A helical minibinder against alanine dehydrogenase

A tyrosine, with a broad aromatic face and a polar tip, marks one edge of a site on bacterial alanine dehydrogenase, the enzyme that interconverts alanine and pyruvate. The binder examined here is an 87-residue helical miniprotein. All structures and binding outcomes below are the output of a predictive model, not of experiment.

Target sequence: MVKNKVNSVAYETVELDDRSLPLLSPMSEVAGRMATQIGAQFLQKINGGMGVLLSGVPGVERSNVTIIGGGMAGTNAAKIAIGLGAKVTILDLNLHRLRELDDIFGNDVTTLMSNDFNIEESVKNSDLVIGAVLIPGAKAPKLVKEHMVKQMKPGSVLVDIAIDQGGIFETSDRVTTHDNPTYEKYGLFITP

Starting binder sequence: SAFRRFFKFPRRLAFALVARAKNKREAKRLLKTFYKNFKRYAKKAIRKMRKKAKSKDEKKELKEFEKFFKEFERFFKKLLRLIEKRS

Folding the sequences together gives this model.
Amino acid sequence: MVKNKVNSVAYETVELDDRSLPLLSPMSEVAGRMATQIGAQFLQKINGGMGVLLSGVPGVERSNVTIIGGGMAGTNAAKIAIGLGAKVTILDLNLHRLRELDDIFGNDVTTLMSNDFNIEESVKNSDLVIGAVLIPGAKAPKLVKEHMVKQMKPGSVLVDIAIDQGGIFETSDRVTTHDNPTYEKYGLFITP
Amino acid sequence: SAFRRFFKFPRRLAFALVARAKNKREAKRLLKTFYKNFKRYAKKAIRKMRKKAKSKDEKKELKEFEKFFKEFERFFKKLLRLIEKRS
Repeated sequence: MVKNKVNSVAYETVELDDRSLPLLSPMSEVAGRMATQIGAQFLQKINGGMGVLLSGVPGVERSNVTIIGGGMAGTNAAKIAIGLGAKVTILDLNLHRLRELDDIFGNDVTTLMSNDFNIEESVKNSDLVIGAVLIPGAKAPKLVKEHMVKQMKPGSVLVDIAIDQGGIFETSDRVTTHDNPTYEKYGLFITP
Repeated sequence: SAFRRFFKFPRRLAFALVARAKNKREAKRLLKTFYKNFKRYAKKAIRKMRKKAKSKDEKKELKEFEKFFKEFERFFKKLLRLIEKRS
């Protein structure tokens, strides 16, 4: 009970608009936009990815991008992913926020409630997953389980904006050093 | 501070690009693209902060963000110079 209450409060804090925390919002905007840009770079074969473009090419479907967290960082990650031509899904716990995102993006984004089933379905089918849960002074819950990541195609990319605070990916805590040297240090993971 | 923590993120991404690059020419290309995007976004963020910063405390925080941005620019230039020296 108490732990769930603490997590709920922390999650809502990350979703505050920029008028409440005026200097955090522009920082979150930059973080979100850079996360998608770097994720797209690491999807390229030359960088270890599977060799896809977010927009696709003739005969190849557009990439699927999952963004976990619909706050300012997640919204801006989505703007870049849409601009690069990806199919975008945003997951969030707050239904009011999901409605706002639907109004903002319309058919350009799929919005889903953030629960274990929706996270697993979205993650396993995505080429790029962005952790955009930013909780000042607190650790985010591990929303993306290891078994979900194992279902992803080889060469898929995970980017965790808040890895310094533990991040949302269970694999960040259990990654063997031999397989993923950049994940623990940089919040960037390319699936084997 | 939140600003110090924030600038750890672009530094980590810069190192990730270098660690993954196959050679020095590729490292420079990836870093320059990354920096161009970060600089554009950061400058836009600074303009928004200037419009919103009303109180003395908010203006002080803006100056700290600008200070860390300049420190990041120096870090980035130093990183590029180190890559140039590697034959």

That tyrosine is target Tyr186, and nearby runs a target helix bearing Met27, Val30, Met34 and Ile38. The binder meets this surface mainly with its first two helices. Substitutions are always in the binder, and each variant is made from and compared with the running best, initially the starting design.

Ala2Glu/Phe3Gln/Glu26His is predicted to boost binding greatly. At the start of helix 1, Glu2 only grazes the target, while Gln3 trades the phenylalanine's contacts with target Leu23 and Met27 for Pro26. In helix 2, Glu26 lay against target Ile46, and histidine there hydrogen-bonds to Asn47. Binder Phe6 also moves off target Val30 and onto Leu134 and Ile161. No substitution can take sole credit, and all three enter the running best.

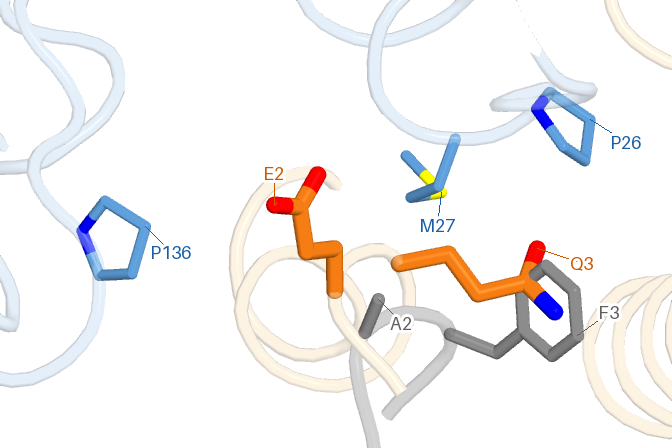
Phe3Gln and Ala2Glu near target Pro26, Met27 and Pro136, with old side chains in gray, new ones in orange and target residues in blue. The close-ups each come from a single predicted structure, whose polar contacts are dashed; some don't hold up in repeat predictions, and the text doesn't count them.

With Leu13Tyr, predicted affinity is much lower. Leucine in the middle of helix 1 rests on target Ile38, whereas the tyrosine variant cannot be placed reliably. A rigid ring with a polar tip is probably too much for this nonpolar spot, and leucine stays.

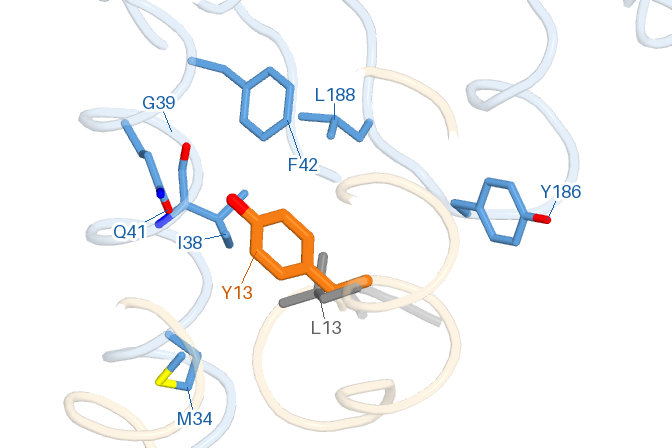
Leu13Tyr, laid onto the earlier pose, among target Met34, Ile38, Phe42 and Leu188.

Phe7Ile/Ala42Gly/Glu58Asp is strongly disfavored by the calculation and is dropped. Ile7 keeps the phenylalanine's contact with target Met27 and adds Leu23, but Asp58 in helix 3 no longer reaches target Leu24, and the binder shifts. Position 42 is barely in contact either way, although glycine may destabilize helix 2.

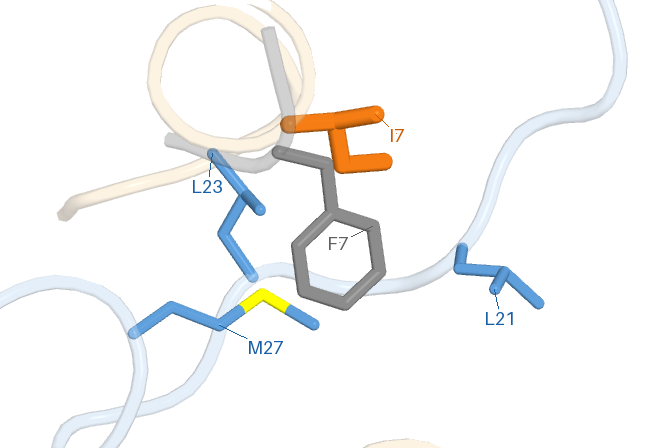
Phe7Ile beside target Leu21, Leu23 and Met27.

Phe9Arg/Phe15His/Met49Arg is predicted to weaken binding severely, and no dependable pose emerges. In the running best, which is retained, Phe9 sits on target Ala31, Ala35 and Ile161, Phe15 on target Tyr186, and Met49 on target Leu24 and Pro26. Each nonpolar side chain becomes polar or charged. Burying arginine at position 9 is a plausible cost, though it is not tested alone.

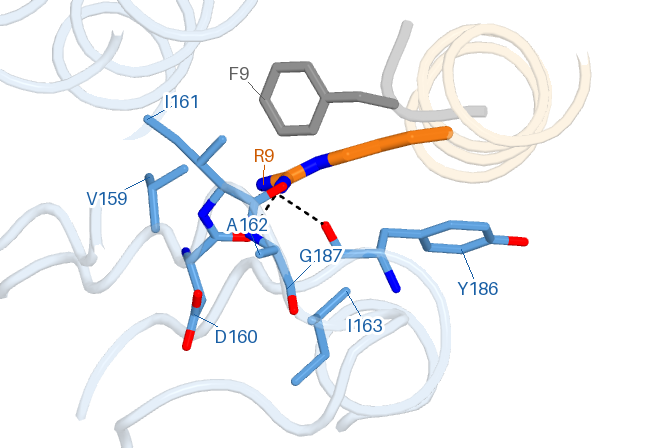
Phe9Arg with target Val159, Asp160, Ile161 and Tyr186.

His26Phe is predicted to diminish binding. The phenyl ring lies on target Ile46 but cannot make histidine's hydrogen bond to Asn47, and binder Leu30 loses touch with target Gln41. This end of the site appears to suit a polar side chain, so histidine is kept.

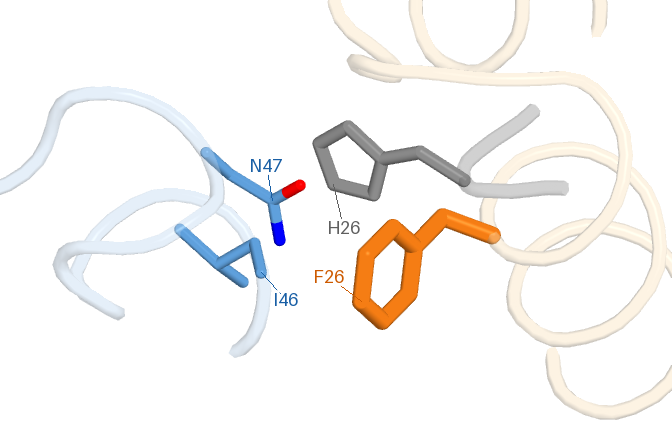
His26Phe next to target Ile46 and Asn47.

For Phe6Val, predicted affinity is far lower. The phenylalanine in helix 1 spans target Met27, Ser28, Leu134 and Ile161, while valine reaches only Met27 and Leu134. Both side chains are hydrophobic, so the loss probably reflects size and shape: the ring bridges the target's helix and neighboring loops. Phe6 remains.

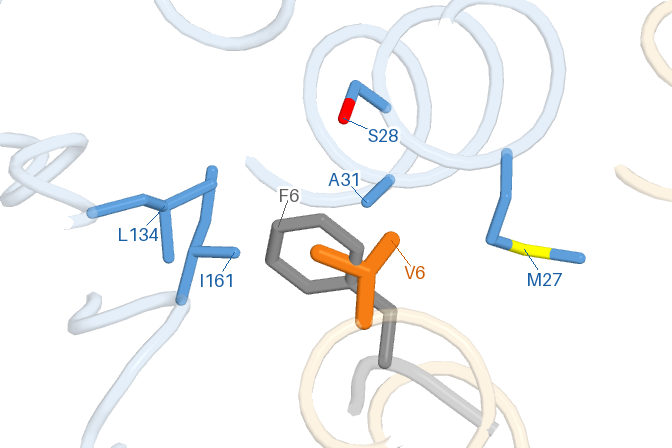
Phe6Val among target Met27, Ser28, Ala31, Leu134 and Ile161.

The calculation disfavors Lys8Tyr/Arg20Lys/Arg29Ile. Arg20, late in helix 1, lies against target Phe42, Thr182 and Ile190 and hydrogen-bonds to Thr182. Lysine keeps the charge but loses that bond, touching target Phe42 and Tyr183 as the binder shifts. Tyr8 finds target Leu16, and Ile29 makes no lasting contact. Losing the guanidinium at position 20 may matter, and the variant is set aside.

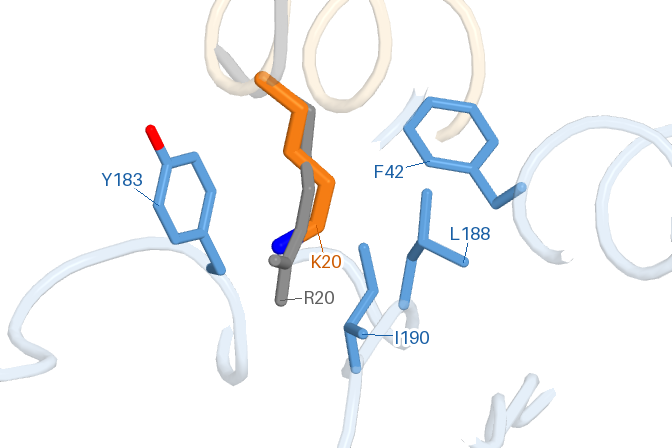
Arg20Lys near target Phe42, Tyr183, Leu188 and Ile190.

Phe7Leu/Phe15Arg/Tyr41Glu is predicted to diminish binding sharply and is not kept. Leu7 and Arg15 retain their respective target partners, Met27 and Tyr186. The clearer change is in helix 2, where Tyr41 covers target Val30, Arg33, Met34, Gln37 and Ile80. Glutamate preserves the hydrogen bond to Gln37 and forms a salt bridge with Arg33, but gives up the nonpolar partners, for which an ion pair may be poor compensation.

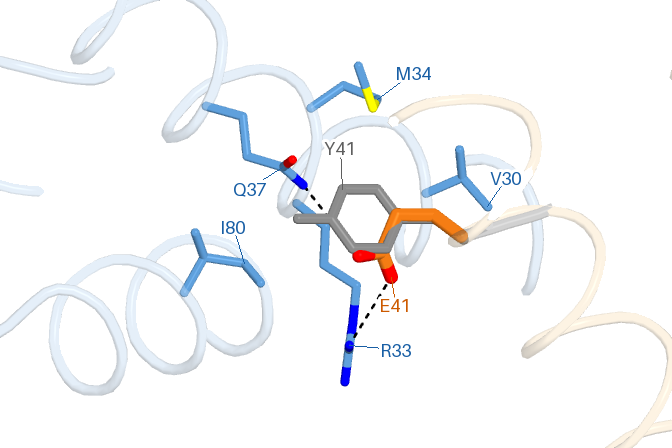
Tyr41Glu against target Val30, Arg33, Met34, Gln37 and Ile80.

Arg40Thr leaves predicted affinity essentially unchanged. The arginine in helix 2 only brushes target Gln37, and threonine has no steady partner, so the position seems to contribute little. The running best stands.

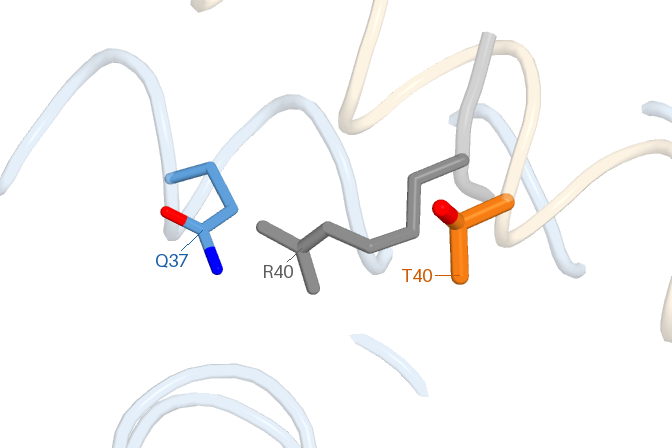
Arg40Thr near target Gln37.

Phe9Trp is predicted to weaken binding. Tryptophan keeps phenylalanine's contacts with target Ala31, Ala35 and Ile161 and adds Met34, but binder Phe6 comes away from Ile161. The larger ring may crowd its neighbor in the space they share, so that an added contact brings no net gain. Phenylalanine is retained.

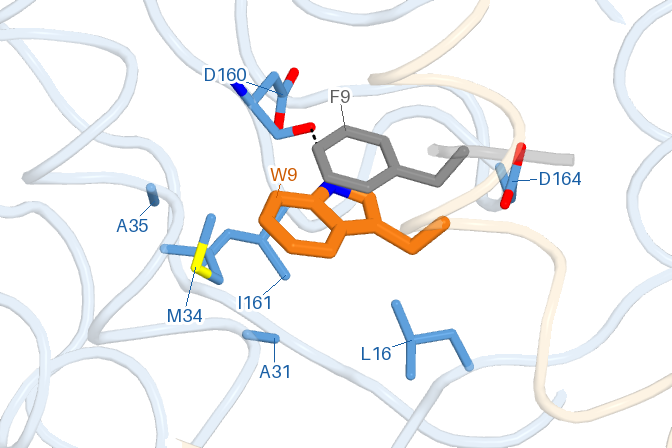
Phe9Trp among target Ala31, Met34, Ala35 and Ile161.

Predicted affinity is lower for Gln3Glu/Arg12Ser/Tyr41Glu, which is discarded. Glu3 lets go of target Pro26. In helix 1, Ser12 replaces arginine's salt bridge to target Asp164 with a hydrogen bond and still touches Tyr186. Glu41 again pairs with target Arg33 while losing Met34 and Ile80, and the binder shifts. The repetition casts suspicion on removing Tyr41, without proving it responsible.

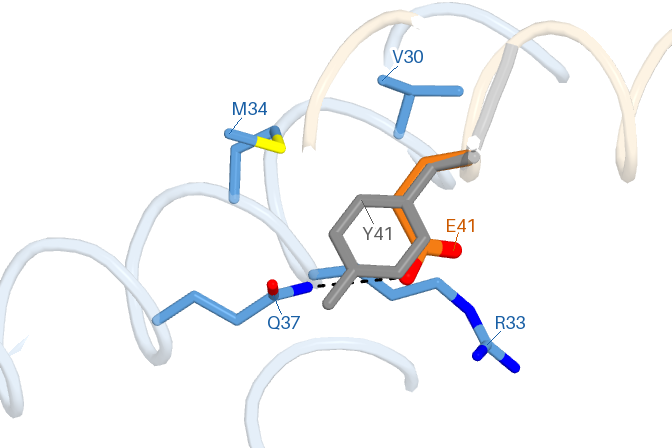
Tyr41Glu beside target Val30, Arg33, Met34 and Gln37.

Pro10Leu is predicted to strengthen binding. Proline touches target Met27, whereas leucine lies on Met34, and the adjacent binder Phe9 gains target Val159. Leucine suits a methionine surface and also restores a backbone NH within helix 1, so packing and helix regularity may both contribute. This variant becomes the running best.

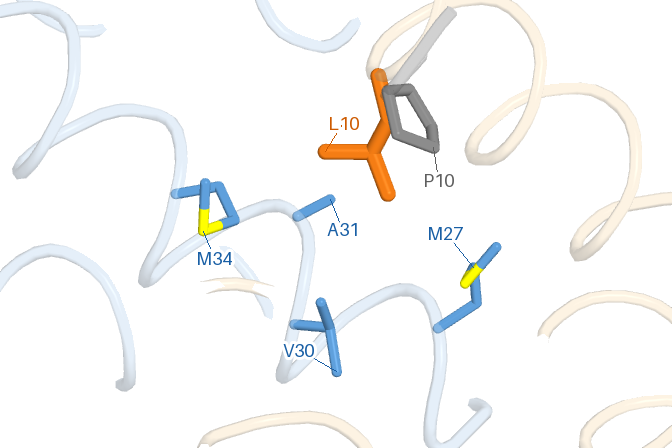
Pro10Leu with target Met27, Val30, Ala31 and Met34.

Phe68Gln is disfavored by the calculation. The ring in helix 3 rests on target Met27, but glutamine finds no steady partner, and binder Phe65 loses target Val30. Helix 3 seems to help cover this nonpolar stretch, a task ill suited to an amide. Phe68 stays.

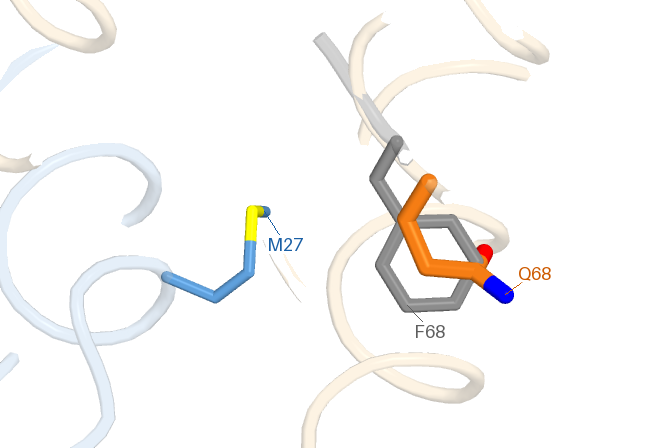
Phe68Gln beside target Met27.

Glu2Asn makes no appreciable difference to predicted binding. Neither side chain holds a steady target contact in this comparison, which suggests that the charge at the tip of helix 1 matters little. Glutamate is carried forward.

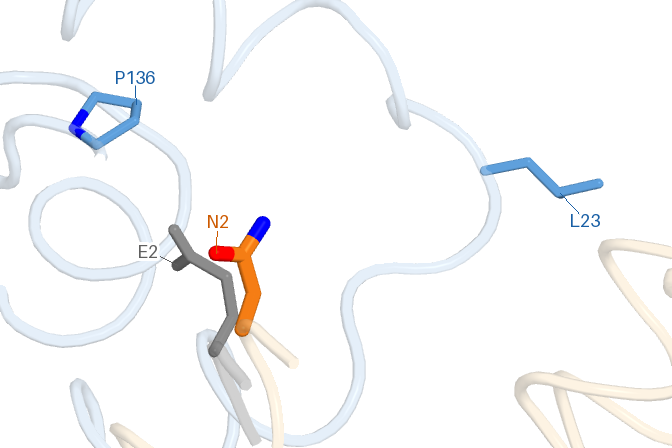
Glu2Asn near target Leu23 and Pro136.

The calculation is likewise indifferent to His26Glu/Asn37Leu/Asp57Glu, and the running best is unchanged. Glu26 loses histidine's hydrogen bond to target Asn47, Leu37 keeps target Met34 and adds Gln37, and position 57 stays clear of the target. A loss and a gain may cancel, or each may be small. The histidine's bond is evidently dispensable in this combination.

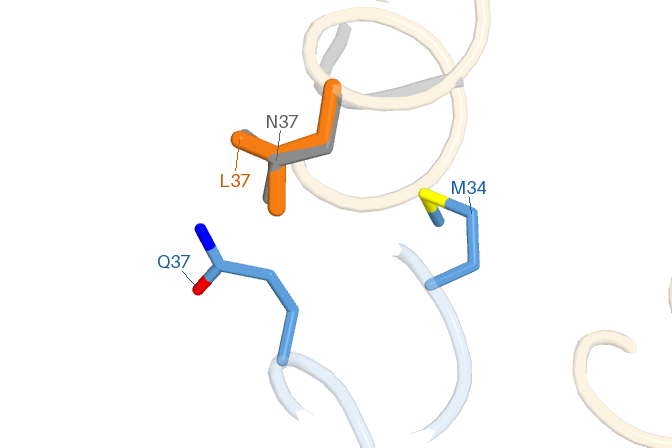
Asn37Leu against target Met34 and Gln37.

Lys8Tyr/Leu10Ala/Leu30Met is predicted to weaken binding greatly and is dropped. Ala10 falls short of target Met34, Tyr8 has no lasting partner, and Met30 merely grazes target Gln41, on which leucine rested. The binder shifts, pulling its Phe6 off target Ser28, Leu134 and Ile161. Alanine favors helices, so the result hints that leucine's bulk matters at position 10, although the other substitutions may share the blame.

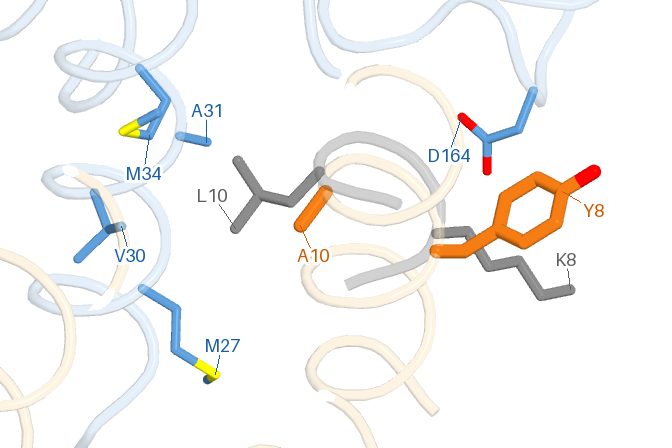
Leu10Ala and Lys8Tyr with target Met27, Val30, Met34 and Asp164.

With Phe6Leu/Phe9Met/Glu58Pro, predicted affinity is lower. Leu6 retains only target Met27, and Met9 keeps target Ala31 and Ile161 but loses Ala35, Val159 and Asp160. Pro58 removes a marginal contact and may disturb helix 3. The aliphatic side chains appear to fill the site less fully than the two rings, and the running best holds.

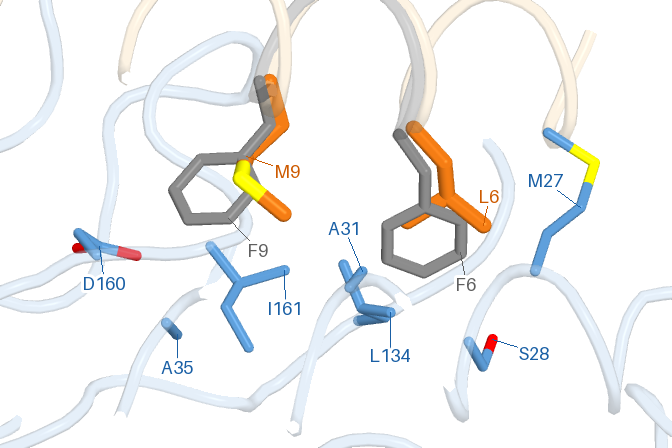
Phe6Leu and Phe9Met among target Met27, Ala31, Ala35, Leu134 and Ile161.

Arg12Ser/Leu30Glu/Arg40Ser is favored by the calculation and is adopted. Ser12 gives up the salt bridge to target Asp164 but keeps the contact with Tyr186 and the hydrogen bond to the Lys185 backbone. Where leucine simply leaned on target Gln41, Glu30 hydrogen-bonds to both Gln41 and Asn47. Ser40 has no steady partner, and binder Arg5 gains target Leu134 and Gln165. Since Arg12Ser also appeared in a disfavored variant and Arg40Thr was neutral, matching a carboxylate to these amides is an attractive explanation, but it remains an inference.

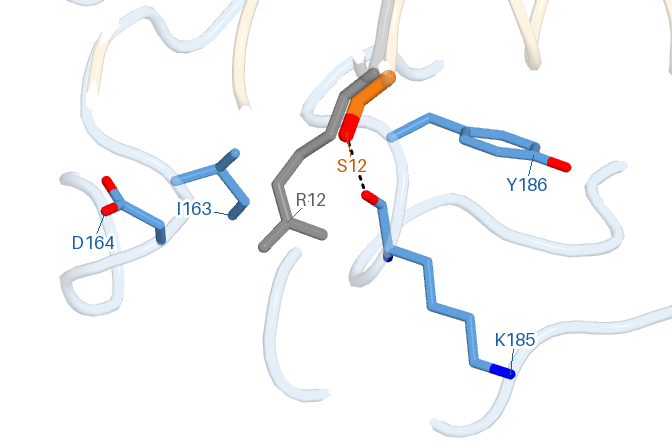
Arg12Ser near target Ile163, Asp164, Lys185 and Tyr186.

This variant, Ala2Glu/Phe3Gln/Pro10Leu/Arg12Ser/Glu26His/Leu30Glu/Arg40Ser relative to the start, is the best overall. Its predicted affinity is far higher than the starting design's, and its interface is modelled with confidence.

Final binder sequence: SEQRRFFKFLRSLAFALVARAKNKRHAKRELKTFYKNFKSYAKKAIRKMRKKAKSKDEKKELKEFEKFFKEFERFFKKLLRLIEKRS

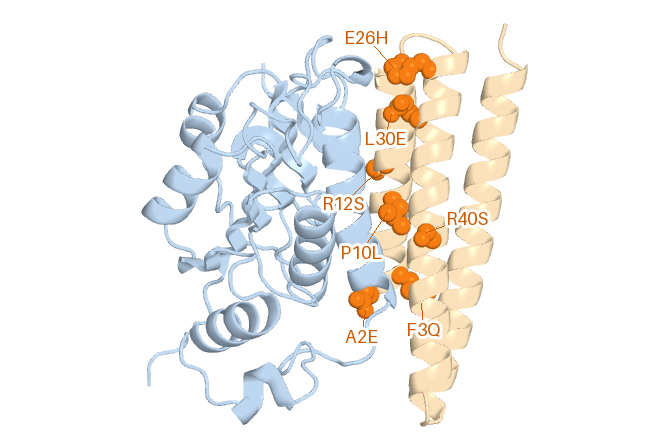
The final complex, with the target in pale blue, the binder in pale orange and side chains that differ from the start as orange spheres.

Against this target, the predictions favor a closely fitted nonpolar center. Binder positions 6 and 9 do best with phenylalanine, joining the target's helix to Leu134 and Ile161. Leucine suits position 10, against target Met34, and position 13, against target Ile38. Phe68 helps cover target Met27, and, on less direct evidence, Tyr41 is preferred over target Val30 and Met34, and Phe15 on target Tyr186.

At the rim, the predictions favor hydrogen-bonding side chains at binder positions 26 and 30, facing target Gln41 and Asn47, and probably arginine at position 20. Positions 2 and 40 tolerate the polar replacements tried, and position 12 can do without its salt bridge. The changes to avoid are shrinking Phe6, enlarging Phe9 or Leu13, leaving proline at position 10, and exchanging a well-packed aromatic ring for a polar or charged group, even when a salt bridge is on offer.